# A Two-Helix Minibinder on a CCE_0567 Family Metalloprotein

The target is a CCE_0567 family metalloprotein from Gammaproteobacteria, and the chain used here may be only one domain of it. Every structure and every outcome below is a model's prediction; none has been measured.

Target sequence: MMTAAELEALRKEVKRAKRMASERAGELHDPLEQCLPKAYEDIPLIAHACYQACQNWAILNAELAALENSQV

Starting design, an 80-residue minibinder: GPKEEEEEEEEEEEEVQKRLKAALEGFKKQIKNLKELIKILEKMLKKGEGDPEEVEEPLKLVKKILKYYEKAFEILKKMV

Structure prediction before any mutation:
């Protein structure tokens, strides 16, 4: 059972997770400015971090959606 | 005050959306390129071209990178 304040905090967490996922995705898609790997070993680590950030958003967003839909 | 904070949050959200859309387009291109590179490396192994160990290690690396690109791509589509 979530209070209104707890629900709003979750919404902010979802927004933050989305922003972090966007930053990690930028590191992969813009190799000239943001995703210039210094060693080949960095590329899989950056890609894994991007996936983890996306997954964190997906988990939080699904929790938020379930709570908002249960308002019936 | 509260109005300036709301405008700043809206601008941040718009910048995040712009970055995500650009990333989706870039991911499409990178996934295509990674898949093509995998085809090239697999043909080299099948034909016995080059030192197998020098081909197999890049192939493993590229496949790992592609896996995370594809998994992230599917989630990113939901953010936009």
């Amino acid at each position: 059972m979530m209070t209104a304040a707890e629900l709003e905090a979750l919404r902010k967490e979802v927004k933050r997770a989305k922003r972090m996922a966007s930053e990690r995705a930028g590191e992969l898609h813009d190799p000239l400015e943001q995703c210039l790997p210094k060693a080949y070993e960095d590329i899989p680590l950056i890609a894994h971090a991007c996936y983890q950030a996306c997954q964190n958003w997906a988990i939080l967003n699904a929790e938020l959606a379930a709570l908002e839909n249960s308002q019936v | 005050g509260p109005k300036e904070e709301e405008e700043e949050e809206e601008e941040e959200e718009e910048e995040v959306q712009k970055r995500l859309k650009a990333a989706l387009e870039g991911f499409k291109k990178q996934i295509k390129n990674l898949k093509e590179l995998i085809k090239i490396l697999e043909k080299m192994l099948k034909k016995g071209e080059g030192d197998p160990e020098e081909v197999e290690e890049p192939l493993k690396l590229v496949k790992k990178i592609l896996k995370y690109y594809e998994k992230a791509f599917e989630i990113l589509k939901k953010m936009v």

The binder is built around two helices, and both lie on a helical surface of the target. Helix 1 begins its contact with charge: E12 and E13 form salt bridges with the target's R19 and K15. Further along, V16 and L20 cover the target's K18 and its neighbors, A23 rests on A25, and F27 sits among A25, L28, H29 and C50. Helix 2 is greasier. L61 and I65 meet the target's Y40, I43 and P44, Y68 lies over A47, H48 and Y51, and I75, L76 and M79 gather around C54 and W57. This design is the first template.

## 1. A23Y and N33R

Both substitutions are in helix 1. A23 makes a small contact with the target's A25, while N33 has no steady contact with the target.

The mutant is predicted to bind better and becomes the template, carrying both substitutions forward.

Y23 now reaches the target's A25, G26 and H29, whereas R33 still touches nothing steadily. Binder R19 loses its hydrogen bond to the target's S22. The larger aromatic surface of tyrosine may explain the gain, but the two substitutions are not tested apart.

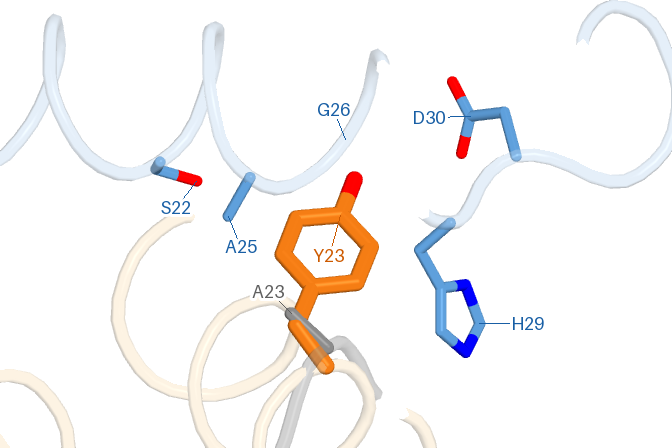
Close-up of A23Y near the target's S22, A25, G26, H29 and D30, with the old side chain gray, the new one orange and the target's residues blue. Dashes in these pictures mark polar contacts in a single prediction; the description keeps to bonds found in a majority of the models.

## 2. Q30S

Q30 lies in helix 1, past F27, and makes no steady contact with the target. Serine is shorter but still polar.

The mutant comes out behind in the prediction, so the template stands.

S30 makes no steady contact either. Elsewhere, the side chain of Y69 gains a hydrogen bond to the backbone of the target's L28, which would not suggest a loss. The contacts leave this result unexplained.

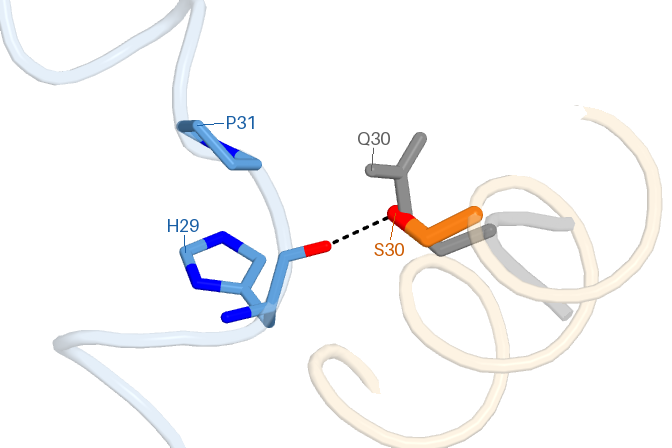
Close-up of Q30S, with the target's H29 and P31.

## 3. G26H and F27I

These neighbors sit in helix 1. G26 only grazes the target's H29, while F27 fills a space between A25, L28 and C50.

The pair is predicted to impair binding, and neither substitution is kept.

H26 does settle against the target's H29, and Y69 picks up A47. I27, however, keeps only a faint contact with A25. Losing the broad aromatic side chain at 27 is a plausible cause, though the pair does not show which substitution is responsible.

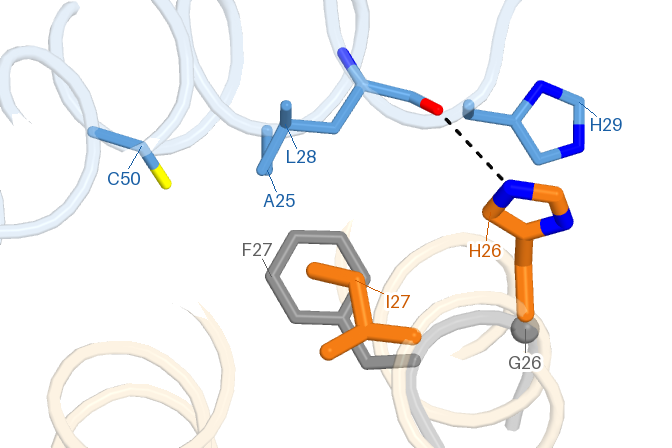
Close-up of F27I and G26H, with the target's A25, L28, H29 and C50.

## 4. Y68F and M79F

Both positions are in helix 2. Y68 covers the target's A47, H48 and Y51. M79, near the chain's end, touches K18, A21, C54 and W57, and its backbone hydrogen-bonds to K18.

The prediction shows a large loss, and the template is unchanged.

F68 keeps all of its predecessor's contacts. F79 keeps only W57, adding the target's A58 and N61, and the backbone hydrogen bond disappears. Nearby, A72 loses Y51, and I75 and K78 lose W57. A bulky ring at 79 may not fit where flexible methionine did, but the pair leaves the blame unproven.

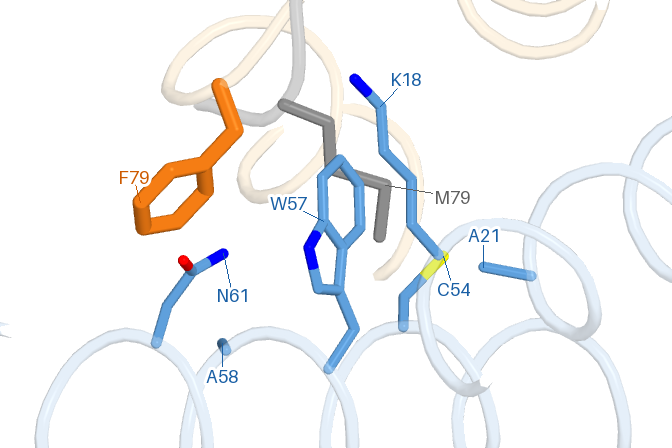
Close-up of M79F, with the target's K18, A21, C54, W57, A58 and N61.

## 5. E9D

E9 lies early in helix 1, at the edge of the interface, with only a slight contact to the target's K15. Aspartate keeps the negative charge on a shorter side chain.

The substitution is predicted to be harmless, but it brings no gain and is not carried forward.

D9 loses even the slight contact with K15. So little was at stake here that a level result is unsurprising.

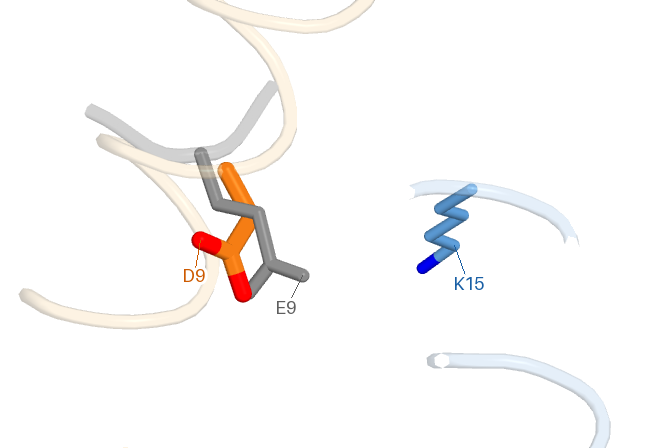
Close-up of E9D, with the target's K15.

## 6. I65W

I65 sits mid-interface in helix 2, against the target's I43 and P44. Tryptophan is also hydrophobic, but much larger.

This mutant is predicted to bind worse; the template keeps its isoleucine.

W65 still meets the target's I43 but no longer P44. The space here may be too tight for so large a side chain, and as the only substitution, it accounts for the loss.

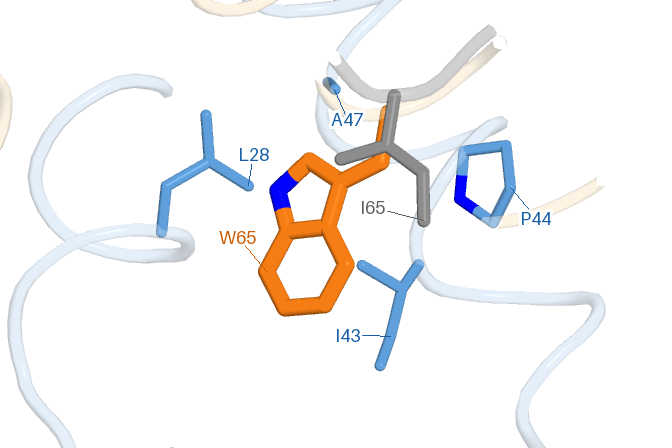
Close-up of I65W, with the target's L28, I43, P44 and A47.

## 7. L61I

L61, one turn before I65 in helix 2, lies against the target's Y40 and P44. Isoleucine has the same size and greasiness, with a different branching.

The prediction puts mutant and template level, and L61 stays.

I61 holds both contacts, and Y69 gains its side-chain hydrogen bond to the backbone of the target's L28. Similar bulk and polarity probably make the exchange easy.

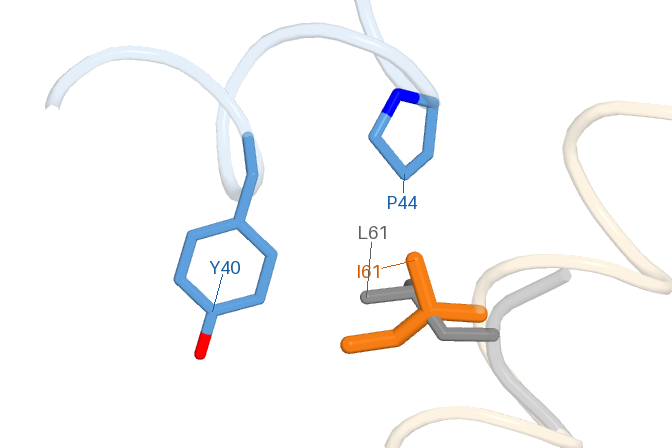
Close-up of L61I, with the target's Y40 and P44.

## 8. L61W and M79I

This mutant enlarges one helix 2 contact and trims another. L61 touches the target's Y40 and P44; M79 touches K18, A21, C54 and W57, with its backbone hydrogen bond to K18.

It comes out behind in the prediction, and both substitutions are dropped.

W61 keeps its contacts and adds the target's E41. I79 retains only K18 and W57, without the backbone hydrogen bond. The shorter side chain at 79 may cost more than the larger one at 61 earns, but this is not isolated.

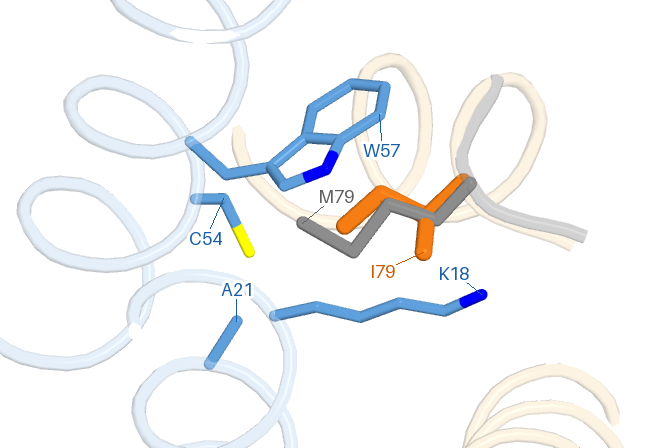
Close-up of M79I, with the target's K18, A21, C54 and W57.

## 9. I65W and Y69W

I65W returns, now joined by Y69W one turn later in helix 2. In the template, I65 meets the target's I43 and P44, and Y69 meets L28.

The predicted loss is large, and the template stays as it was.

W65 touches the target's L32 and I43 but not P44; W69 touches L28 and L32. F27 trades C50 for H29. I65W alone was already harmful in the prediction, so the second tryptophan may add to the crowding.

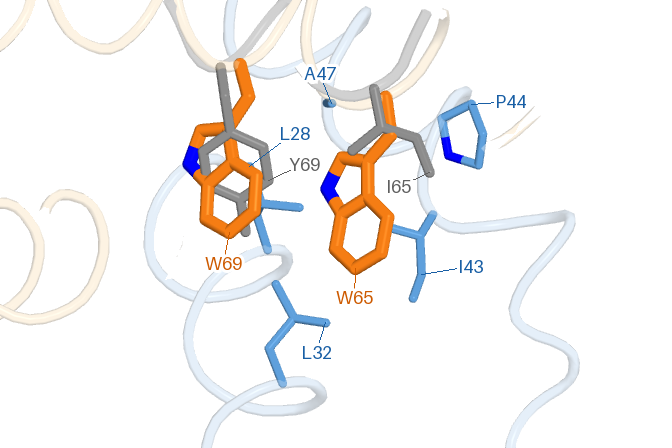
Close-up of I65W and Y69W, with the target's L28, L32, I43, P44 and A47.

## 10. V16L and F27M

Both substitutions exchange one hydrophobic residue for another in helix 1. V16 lies on the target's K18 and R19, and F27 on A25, L28 and C50.

The mutant is predicted to bind worse, so V16 and F27 remain.

L16 gains the target's S22, but M27 is left with H29 alone. E13 also loses its salt bridge with K15, and Q17 its hydrogen bond to K18. Lost polar and charged contacts could account for the result; which substitution causes them is unclear.

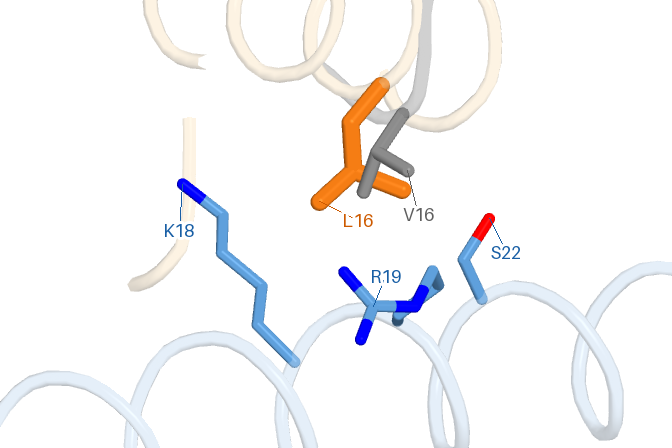
Close-up of V16L, with the target's K18, R19 and S22.

## 11. R19K

Binder R19, in helix 1, now only brushes the target's S22. Lysine preserves its positive charge.

The substitution neither helps nor harms in the prediction, and arginine is retained.

K19 makes the same slight contact, while Y69 again gains the hydrogen bond to the backbone of the target's L28. With charge and contact both conserved, little would be expected to change.

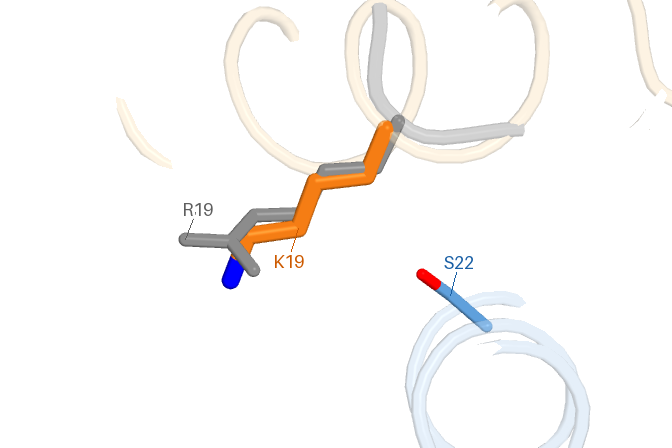
Close-up of R19K, with the target's S22.

## 12. P58I and I65L

P58, near the start of helix 2, has no steady contact with the target. I65 sits against I43 and P44.

Together the substitutions are predicted to impair binding, and the template stands.

I58 makes a faint contact with the target's Y40. L65 keeps I43 but loses P44, and L61 loses P44 as well. Leucine matches isoleucine in size, so side-chain shape may matter at 65, although P58I could share the blame.

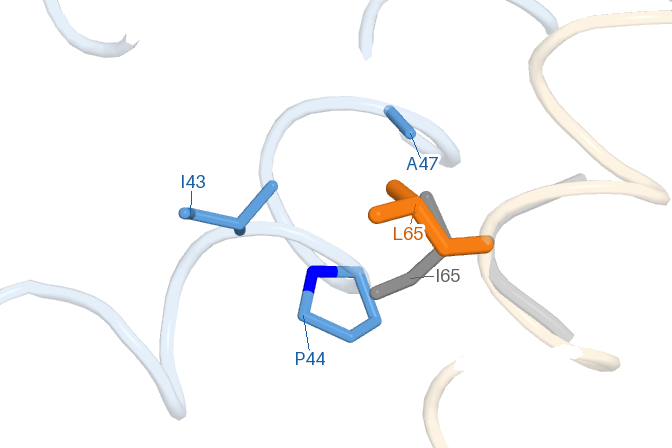
Close-up of I65L, with the target's I43, P44 and A47.

## 13. E13R and Y69D

E13, in helix 1, forms a salt bridge with the target's K15. Y69, in helix 2, rests on L28. One substitution reverses a charge; the other replaces an aromatic residue with a charged one.

The mutant is predicted to bind far worse, and neither change is kept.

R13 places positive charge close to the target's K15, and D69 has only weak contact with L28 and L32. New contacts from F27 to H29 and from Q30 to the backbone of H29 do not rescue it. Repulsion at K15 is a likely contributor, but the shares cannot be separated.

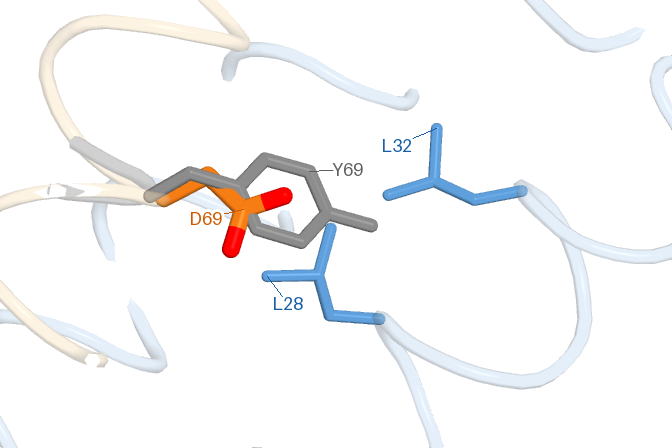
Close-up of Y69D, with the target's L28 and L32.

## 14. L37D

L37, toward the end of helix 1, has no steady contact with the target. Aspartate replaces a greasy side chain with a charged one.

The prediction shows a gain, and L37D joins A23Y and N33R in the template.

D37 makes no steady contact either, so the interface does not explain the improvement. An effect on the binder itself is possible, but unproven.

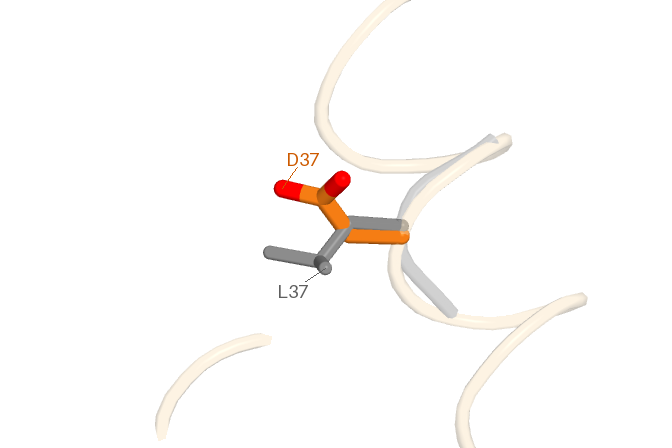
Close-up of L37D, where no target residue is close enough to be drawn.

## 15. E13Q and Y68K

E13 pairs with the target's K15, and Y68 covers A47, H48 and Y51. Glutamine removes the negative charge; lysine exchanges a ring for a flexible, positively charged chain.

The mutant is predicted to bind worse, and the template is unchanged.

Q13 still touches the target's K15, without the salt bridge. K68 keeps A47 and H48, adding a hydrogen bond to H48, but loses Y51. The missing charge pair may contribute, though the effects remain entangled.

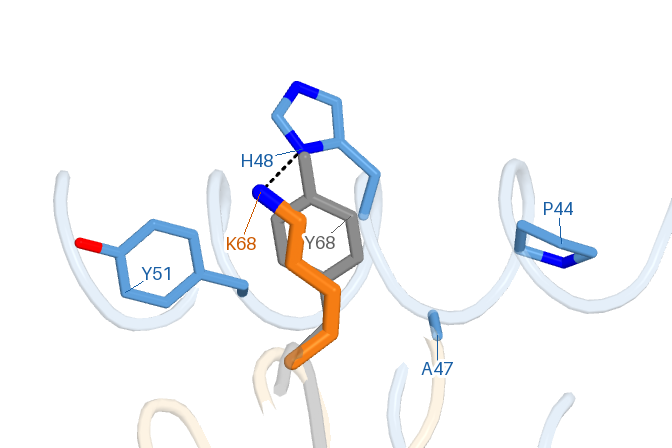
Close-up of Y68K, with the target's P44, A47, H48 and Y51.

## 16. L61I and K64E

L61I is tried again, now with K64E, also in helix 2. L61 meets the target's Y40 and P44, and K64 meets P44.

The pair is predicted to be harmless but no better, so neither substitution is adopted.

I61 keeps the target's Y40 but loses P44, which E64 still touches. P44 is uncharged, which may be why it accepts either charge beside it.

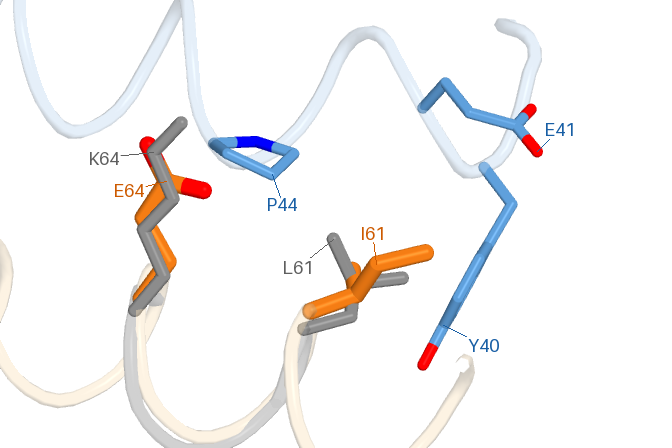
Close-up of L61I and K64E, with the target's Y40, E41 and P44.

## The final design

The best design is the template from mutant 14. It differs from the start by A23Y, N33R and L37D, and is predicted to bind far better, with an interface modelled confidently.

Final design: GPKEEEEEEEEEEEEVQKRLKAYLEGFKKQIKRLKEDIKILEKMLKKGEGDPEEVEEPLKLVKKILKYYEKAFEILKKMV

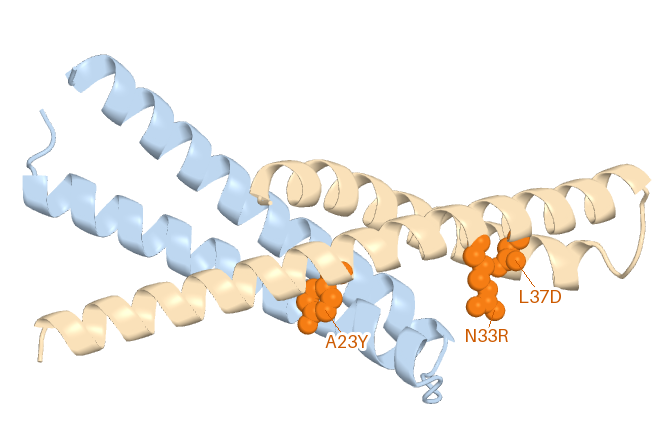
The whole final complex, with the target pale blue, the binder pale orange and the side chains that differ from the start shown as orange spheres.

## What this target wants from a binder

The predictions favor a helix that meets the target's basic patch with negative charge and a second helix that covers its hydrophobic surface. At 13, glutamate suits the target's K15; both mutants that replaced it fared worse, though each carried a second substitution. At 23, tyrosine covers A25, G26 and H29, and it arrived with a predicted gain shared with N33R. At 27, phenylalanine is the safest choice: isoleucine and methionine both lost contacts in weaker mutants, again in pairs.

On helix 2, position 65 gives the clearest lesson. Isoleucine touches both I43 and P44, tryptophan alone is harmful in the prediction, and leucine did no better in a pair. Position 61 needs a medium-sized hydrophobic residue, either leucine or isoleucine. Aromatic residues belong at 68 and 69, where tyrosine serves well, but tryptophan at 69 appeared in a much weaker mutant. Methionine at 79 reaches K18, A21, C54 and W57, and both replacements lost part of that contact.

What to avoid is positive charge facing K15 and oversized rings in places already filled. Extra contacts are no guarantee either: the hydrogen bond from Y69 to the backbone of L28 appeared in level and weaker mutants alike. Finally, residues away from the interface deserve attention, since Q30S and L37D moved the prediction in opposite directions without steady contact with the target.